An arginine juts from a helix of our target, a restriction endonuclease from Erysipelotrichales, and loops from both chains of an antibody Fv gather around it. We follow that Fv through mutants chosen by a script, comparing each with the best design so far, called the template. Every structure here, and every gain, loss or tie, is a computed estimate with no measurement behind it.

The target, which may be one domain of the enzyme: MNTTRNEFLRLDFIQALIKFSNGKISEKEANSIANRKLRLTDFSDGSPLAHKGPRWLAKHIVRTMTFE

The starting Fv: VH: QVQLQQSGPGLVKPSQTLSLTCGISGDSISNIAFDWNWLRQSPSRGLEWLGRTYLYNSWLNDYAVSMKSRITINPDTSRNQFSLQLNSVTPEDTAVYYCARDSPFPTVGSDYGMDVWGRGTLVTVSS VL: QSVLTQPPSASGTPGQRVTISCSGSSSNIGEGDVNWYQQVPGKPPKLLIYYDDGRASGVSDRFSGSKSGTSASLAISGLQSEDEADYYCEADDVSLEAFVFGGGTKLTVL

This is the structural model for those sequences.
Amino acid sequence: MNTTRNEFLRLDFIQALIKFSNGKISEKEANSIANRKLRLTDFSDGSPLAHKGPRWLAKHIVRTMTFE
Amino acid sequence: QVQLQQSGPGLVKPSQTLSLTCGISGDSISNIAFDWNWLRQSPSRGLEWLGRTYLYNSWLNDYAVSMKSRITINPDTSRNQFSLQLNSVTPEDTAVYYCARDSPFPTVGSDYGMDVWGRGTLVTVSS
Amino acid sequence: QSVLTQPPSASGTPGQRVTISCSGSSSNIGEGDVNWYQQVPGKPPKLLIYYDDGRASGVSDRFSGSKSGTSASLAISGLQSEDEADYYCEADDVSLEAFVFGGGTKLTVL
Repeated sequence: MNTTRNEFLRLDFIQALIKFSNGKISEKEANSIANRKLRLTDFSDGSPLAHKGPRWLAKHIVRTMTFE
Repeated sequence: QVQLQQSGPGLVKPSQTLSLTCGISGDSISNIAFDWNWLRQSPSRGLEWLGRTYLYNSWLNDYAVSMKSRITINPDTSRNQFSLQLNSVTPEDTAVYYCARDSPFPTVGSDYGMDVWGRGTLVTVSS
Repeated sequence: QSVLTQPPSASGTPGQRVTISCSGSSSNIGEGDVNWYQQVPGKPPKLLIYYDDGRASGVSDRFSGSKSGTSASLAISGLQSEDEADYYCEADDVSLEAFVFGGGTKLTVL
């Protein structure tokens, strides 16, 4: 899998964070979360993250976050 | 309040395995908000990130490429702790070892980044 | 040989503003975020700045961070004697598949 697939997965994750938080997570904040959580993670074929998709992860993250 | 308590021997002979444990109080190792990290610090190499363990549907690990052949980090959910094993140590592995919680997003009582650190354990590798 | 480059030392007098630079590459700072840590001798690092410019809880507004291109900067205004410490920048590096740190800057308050 190349950089283009990883960019699609990352973008989908960012959009899911914003959507599931009803906009409480800003675009800048979602990008930083994605960088820290996903850039070192292997999304190649066969990995658990490649099969679960970023939307599942974003939903679970949002359920654990606190919003001020 | 979240605290990290490190334990393990401070002296290890060359070619043996360095083994450390980090206990977590005030939070659960299974909280998907956090990644659980091992780092070390020496005068010659500075601060080095070694790897992390985290829960994403299953327990996953990320290890620094330089360390992958020798390192294992294991969660122990029943004891709420995680361990570091570094095989085949040499004097160059002498360092202060730290465990740290990384918070990629805010939760109750956290900041972003590595916001909670253990006190450090000096490990000397010497004959 | 740290992946991120910091000056090994910096100094200032009380009340002055000091900046500490952190130089990286497109594989780390250029595409990612920079955190900053303060380390007082004998203690573990303490998070100061997260994600380029956010201040950690309890950190004075005298500390600020910024990033441009592949470089980052920590600024300390109104310098005080308790600011004397080592300062480290940190970023994720996709080529090394690791979080990487600068070599540290020892700040002396004269």

Residues are numbered sequentially along each chain, without an antibody numbering scheme. Binder residues are marked heavy or light.

The arginine is target R36, and it starts out in salt bridges with heavy D102 and light E90. Its neighbors, target K37 and R39, pair with heavy D35 and light D92. Heavy CDR-H2 reaches toward target P48, L49, K52, W56 and L57, while CDR-H3 covers target I33, I61 and M65.

What do heavy T107I, Y112W and G113Y do to CDR-H3? Predicted affinity falls. In the template, heavy Y112 hydrogen bonds to target E29, heavy T107 grazes target T64 and T66, and heavy G113 lies just within reach of target R36. The mutant cannot be placed reliably, so its contacts are unknown. Added bulk may crowd the loop, but no one mutation can be blamed.

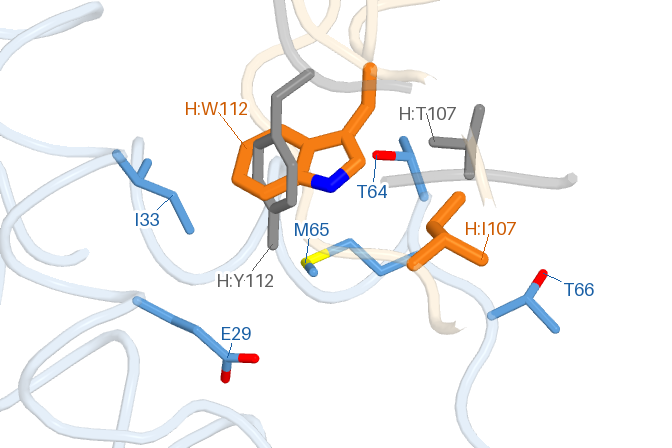
Heavy Y112W and T107I near target E29, T64 and T66, with old side chains in gray, new ones in orange and target residues in blue. Only one of the repeated predictions is pictured each time, with dashes for its possible hydrogen bonds; some don't hold up in repeat predictions, and the text doesn't count them.

What about heavy L55Y, in CDR-H2? Predicted affinity holds about level. Neither leucine nor tyrosine keeps a steady contact with the target, which probably explains the indifference. Next door, heavy Y56 trades its hydrogen bond to the backbone of target G53 for contact with target K37. The template stays.

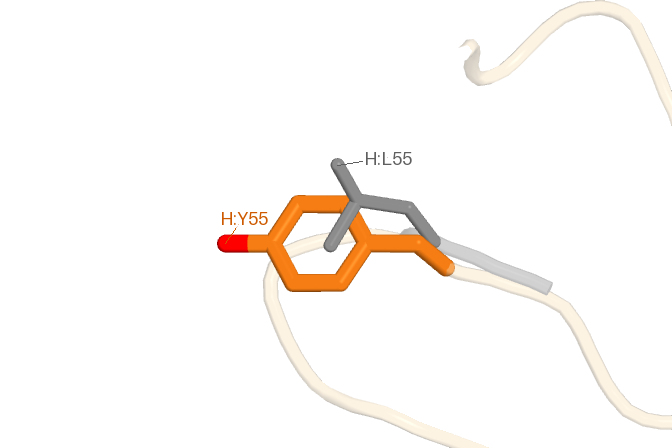
Heavy L55Y, with no target residue close enough to be drawn.

How does heavy D102T fare with light D33K and Y51H? This mutant is less likely to bind, by the model, and its position is uncertain. Threonine cannot make the salt bridge from heavy D102 to target R36. Lysine reverses the charge of light D33, which hydrogen bonds to target S32 and N35, and histidine shrinks the ring that light Y51 lays against target S32 and R36. Together they plausibly make a poorer partner for a basic helix.

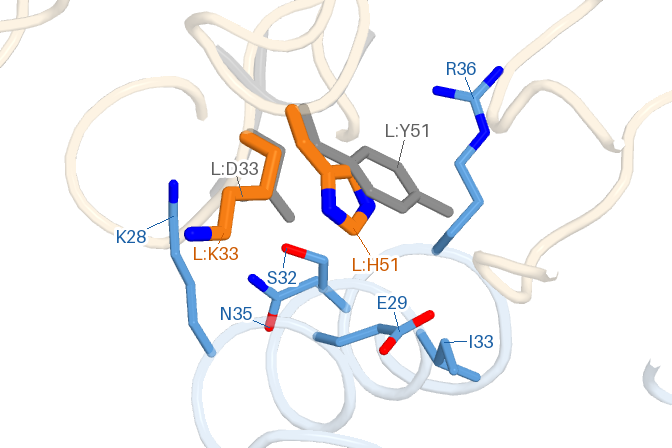
Light D33K and Y51H laid onto the template's pose, near target S32, N35 and R36.

And heavy Y56E with light D33L? Predicted affinity drops, and no dependable complex emerges. Heavy Y56 normally rests among target L49, W56 and L57, a greasy patch where a glutamate would give up water for little return. Leucine, meanwhile, cannot make the hydrogen bonds of light D33. Either mismatch could account for the loss.

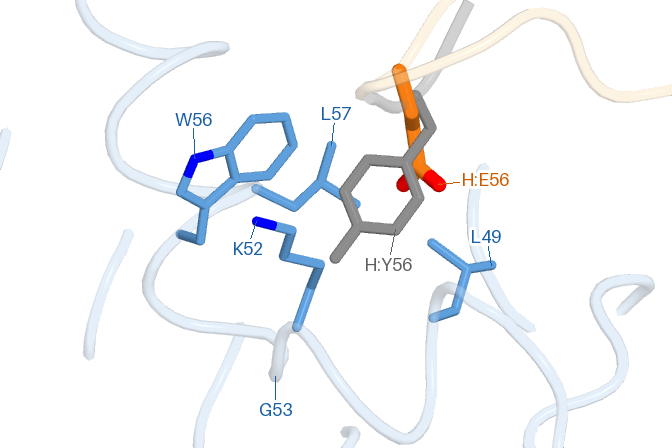
Heavy Y56E laid onto the template's pose, near target L49, W56 and L57.

What comes of heavy A33M and D102S with light N35P? By the model, binding becomes less likely, with no trustworthy pose to inspect. Heavy A33 and light N35 only brush target T64 and R36, respectively, while serine removes the charge that heavy D102 offers target R36. That lost salt bridge is one suspect, and a proline distorting the light chain's backbone is another.

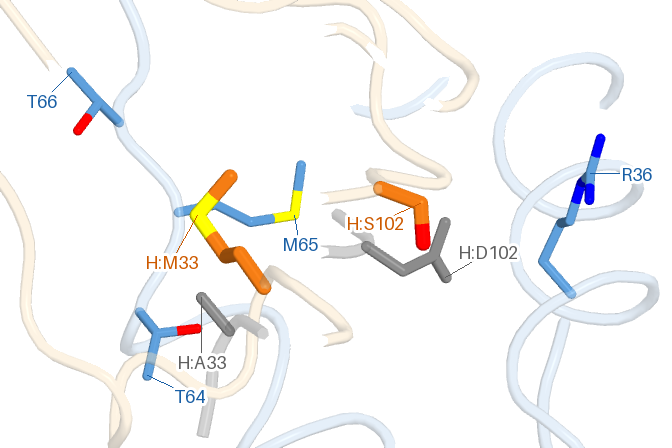
Heavy A33M and D102S near target R36 and T64.

Suppose heavy L55Y comes with heavy N57D? Predicted affinity rises. Heavy N57 lies against target K52 and W56, and the aspartate, nearly the same shape, adds a salt bridge to that lysine. Heavy Y55 still has no steady partner and made little difference alone, so the new charge pair is the likely source of the gain. It comes despite lost hydrogen bonds from heavy Y56 to target G53 and from light S27 to target R39. Both mutations enter the template.

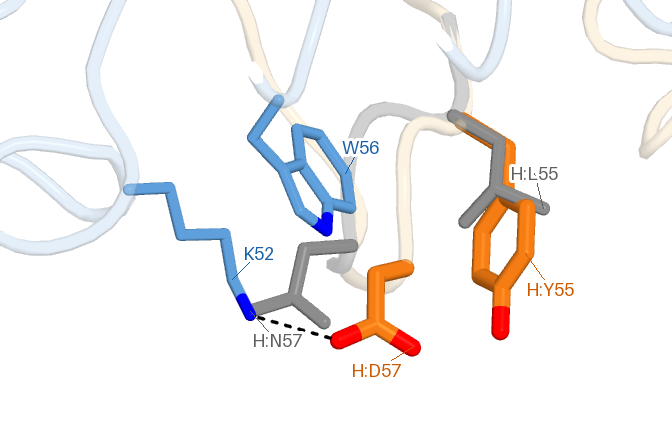
Heavy N57D and L55Y, with target K52 and W56.

What does the same substitution do in the light chain, as N35D? Predicted affinity falls sharply, and the model no longer settles on a pose. Light N35 has only a glancing contact with target R36, so the contacts do not explain so large a loss. One possibility is that the arginine, already served by heavy D102 and light E90, leaves a further acid crowded among like charges.

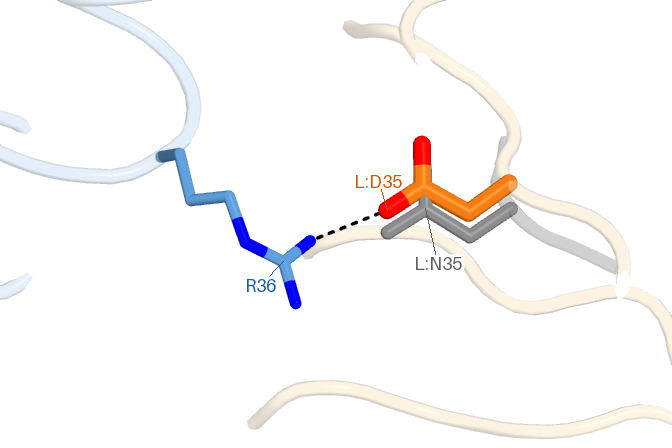
Light N35D beside target R36.

How about heavy Y112D on its own? The mutant is far less likely to bind, by the model, and has no reliable placement. Tyrosine donates a hydrogen bond to target E29. Aspartate is shorter, cannot ordinarily donate one and brings a negative charge toward another acid, so repulsion is a reasonable reading.

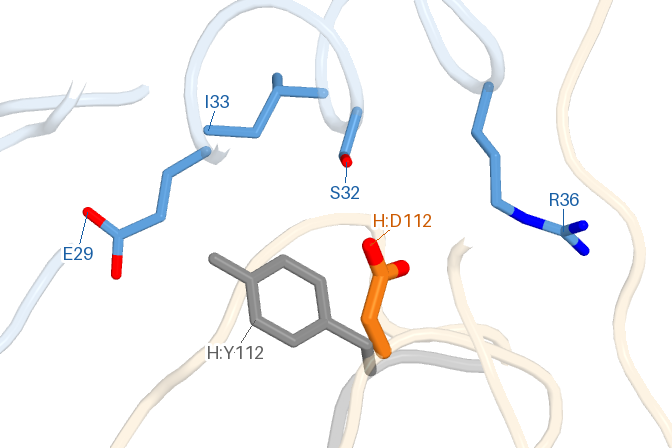
Heavy Y112D near target E29, S32 and R36.

What follows from heavy D102E with light Y51F? A steep fall in predicted affinity, with the complex left unresolved. Both changes look mild: one lengthens the acid paired with target R36, and the other takes the hydroxyl off a ring touching target S32. The salt bridge may depend on exact reach, though this pair cannot separate the two effects.

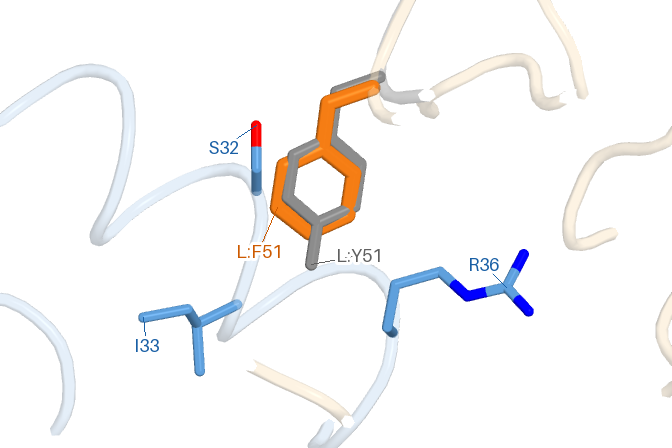
Light Y51F near target S32, I33 and R36.

What if two rings are exchanged, with heavy Y56F and light Y51W? The mutant is about as likely to bind as the template, by the model. Heavy F56 keeps target W56 and L57 but lets go of target K37. Light W51 keeps target S32 and extends to target E29, which loses its hydrogen bond from heavy Y112. Both sites seem to accept another aromatic, unless a gain is masking a loss. Neither mutation is kept.

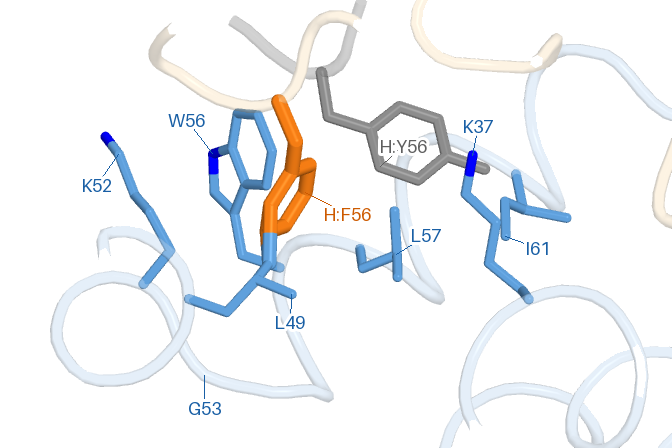
Heavy Y56F among target K37, L49, W56 and L57.

Where do heavy F105S and P106D with light D53I lead? Predicted affinity plunges, and the Fv finds no convincing position. Heavy F105 covers target I33, I61 and M65, and heavy P106 also leans on that methionine. Serine and aspartate are poor replacements on such a nonpolar surface. Light D53I also removes a salt bridge to target K28, so the cost may be shared.

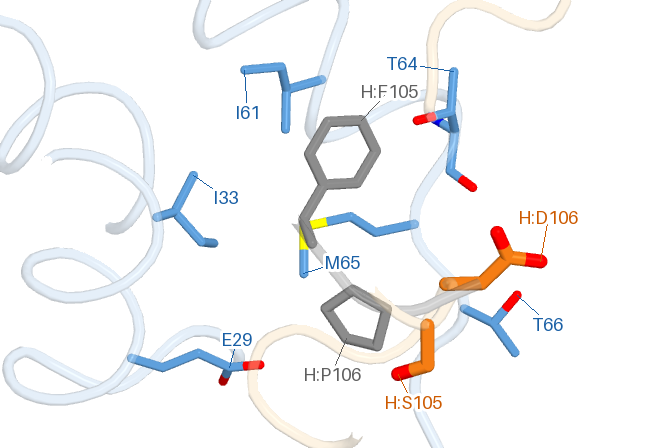
Heavy F105S and P106D laid onto the template's pose, near target I33, I61 and M65.

What is the effect of heavy R52N, L60I and T107K? The model makes binding much less likely and offers no firm pose. Heavy R52 hydrogen bonds to the backbone of target R36, a reach that asparagine probably lacks. Isoleucine reshapes the contact of heavy L60 with target P48 and L49, and lysine puts a long, charged side chain near target T64 and T66. Any of these could contribute.

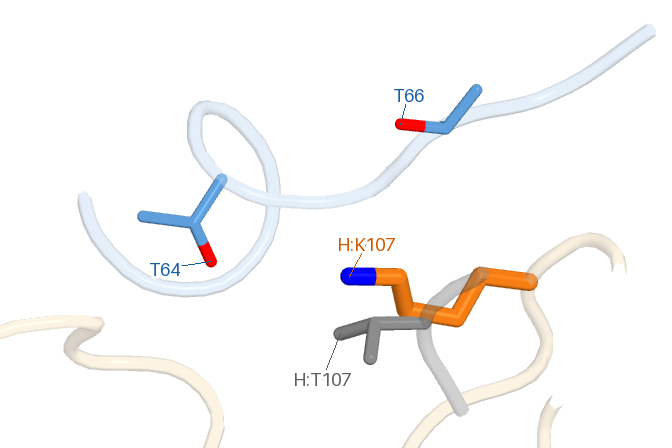
Heavy T107K beside target T64 and T66.

And heavy L60F, by itself? Predicted affinity is essentially unchanged. Phenylalanine rests on target P48 and L49 just as leucine does. This loop appears content with either hydrophobic side chain, and the template keeps its leucine.

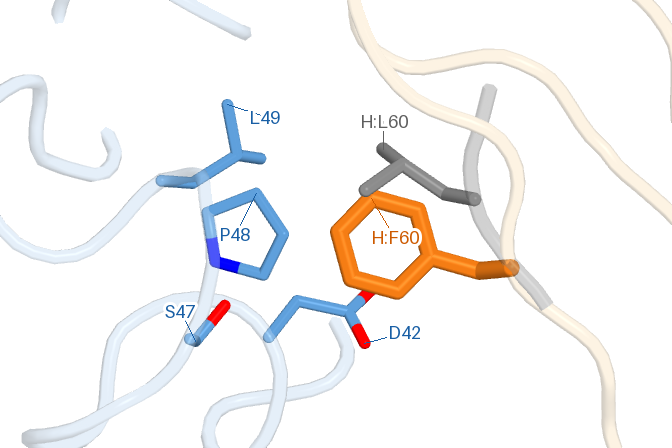
Heavy L60F near target P48 and L49.

How do heavy Y54L and D102V combine with light E97D? The mutant is much less likely to bind, by the model, and cannot be positioned with confidence. Heavy Y54 only skims target K37 and T41, as light E97 does target L40. Valine at heavy 102, however, sets a nonpolar group where target R36 had a countercharge. Every mutant altering that aspartate has lost ground, which is suggestive, although each carried other mutations.

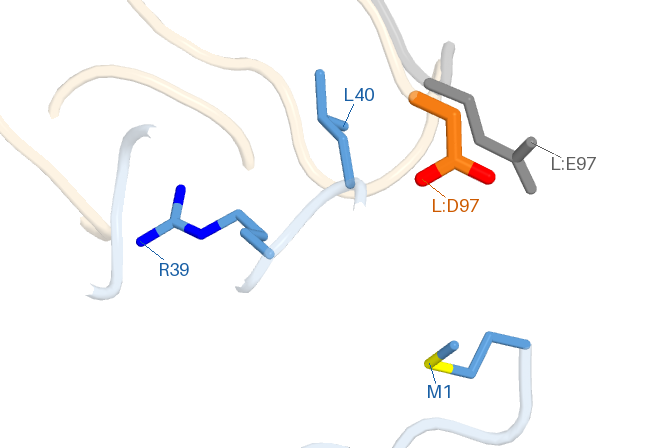
Light E97D laid onto the template's pose, near target R39 and L40.

What happens with heavy W59F? The mutant is more likely to bind, by the model. Neither ring touches the target steadily. Elsewhere, light S27 regains its backbone hydrogen bond to target R39, while heavy V108 loses one to target T66 and heavy D102 sits less snugly on target R36. These shifts offer no clear explanation, though the smaller ring may let CDR-H2 settle differently. The mutation joins the template.

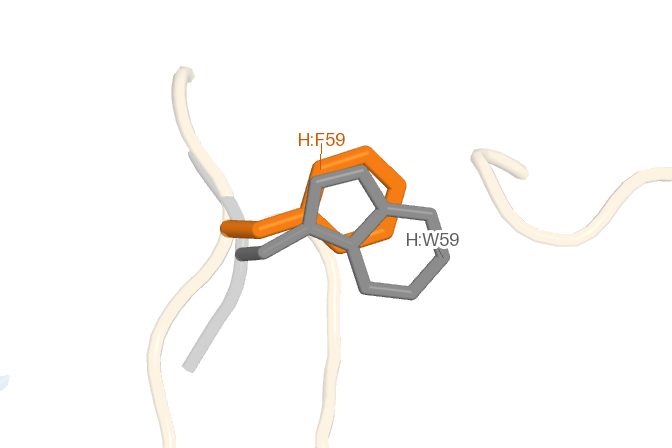
Heavy W59F, with no target residue near enough to show.

What about heavy S30T and Y54K with light E31A? Predicted affinity climbs steeply. Heavy Y54 has no steady contact in this template, whereas lysine forms a salt bridge with target D42 and a hydrogen bond to the backbone of target K37. Heavy Y56 also bonds to that backbone, and heavy S58 meets target P48. Heavy T30 stays clear of the target, and light A31 only brushes target N35.

There are apparent costs: light S27 and D33 lose hydrogen bonds to target R39 and N35, light D53 loses target K28, and heavy R52 approaches the like-charged target R39. The lysine is the most visible explanation for the gain, but it is never tested alone. All three mutations are carried forward.

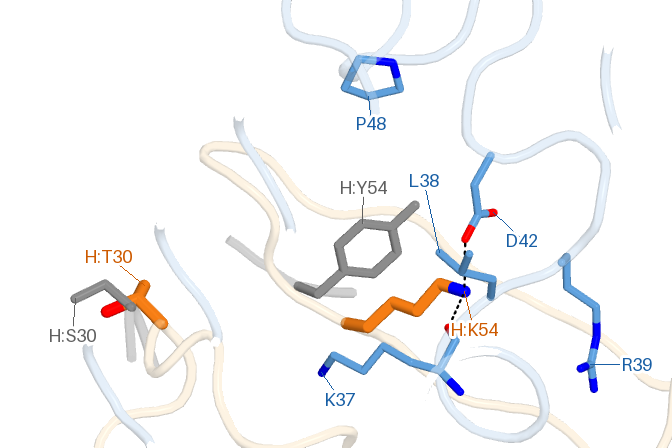
Heavy Y54K and S30T, with target K37, R39 and D42.

How does the template respond to heavy Y112R and light E97T? Predicted affinity hardly moves. Arginine turns the hydrogen bond with target E29 into a salt bridge, and light T97 settles against target R39, while heavy S58 slips off target P48. An exposed salt bridge may be worth little more than the bond it replaces. The template is unchanged.

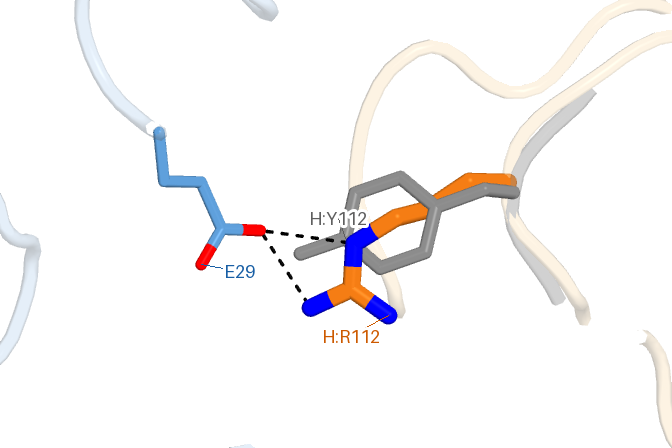
Heavy Y112R beside target E29.

And heavy D35Y with D57Q? Predicted affinity falls a long way, leaving no credible pose. Heavy D35 pairs with target K37 and heavy D57 with target K52, and neither replacement carries a charge. Leaving both lysines without their acids is the probable cause, though the bulk of the tyrosine may add to it.

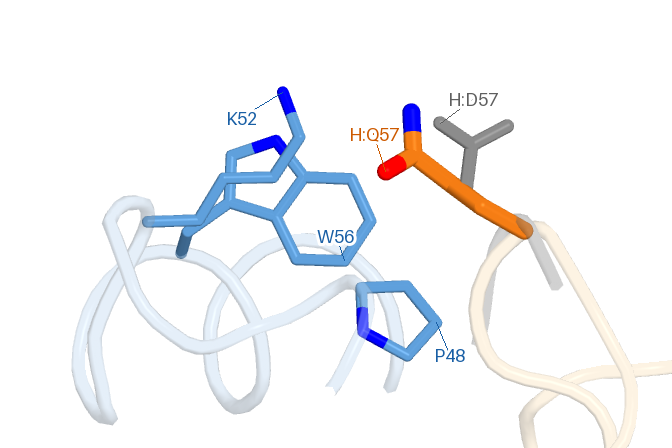
Heavy D57Q near target P48, K52 and W56.

The best design overall carries heavy S30T, Y54K, L55Y, N57D and W59F with light E31A. Its modelled interface is confident, and its predicted affinity is far above that of the start.

Its sequence: VH: QVQLQQSGPGLVKPSQTLSLTCGISGDSITNIAFDWNWLRQSPSRGLEWLGRTKYYDSFLNDYAVSMKSRITINPDTSRNQFSLQLNSVTPEDTAVYYCARDSPFPTVGSDYGMDVWGRGTLVTVSS VL: QSVLTQPPSASGTPGQRVTISCSGSSSNIGAGDVNWYQQVPGKPPKLLIYYDDGRASGVSDRFSGSKSGTSASLAISGLQSEDEADYYCEADDVSLEAFVFGGGTKLTVL

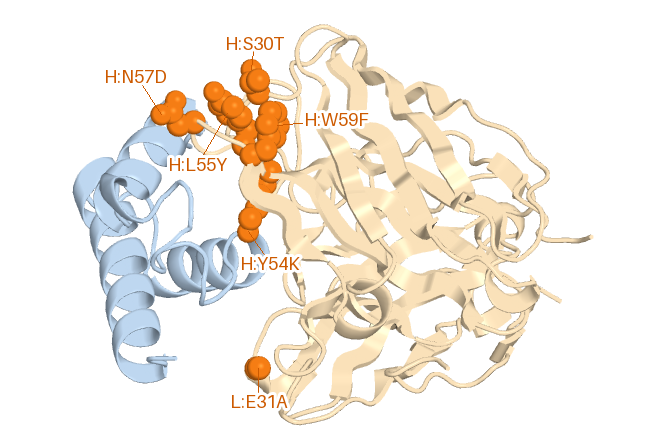
The final complex, with the target in pale blue, the binder in pale orange and the mutated side chains as orange spheres.

So what does this target want? The predictions favor acids placed precisely against its basic residues: heavy D102 and light E90 for target R36, heavy D35 for target K37, heavy D57 for target K52 and light D92 for target R39. They also favor a lysine at heavy 54 facing target D42, the long reach of heavy R52 to the target's backbone, and tyrosine or arginine at heavy 112 to answer target E29.

Around these, the preferred designs keep heavy F105 over target I33, I61 and M65, an aromatic at heavy 56 against target L57, and leucine or phenylalanine at heavy 60 on target P48. Target S32 is met by light D33 and by tyrosine or tryptophan at light 51.

The clearest things to avoid, by the model, are aspartates at light 35 and heavy 112, each very costly alone. Mutants that replace heavy D102, strip the acids from the target's lysines or put polar side chains on its greasy patches also fare poorly, though that evidence comes from combined mutations.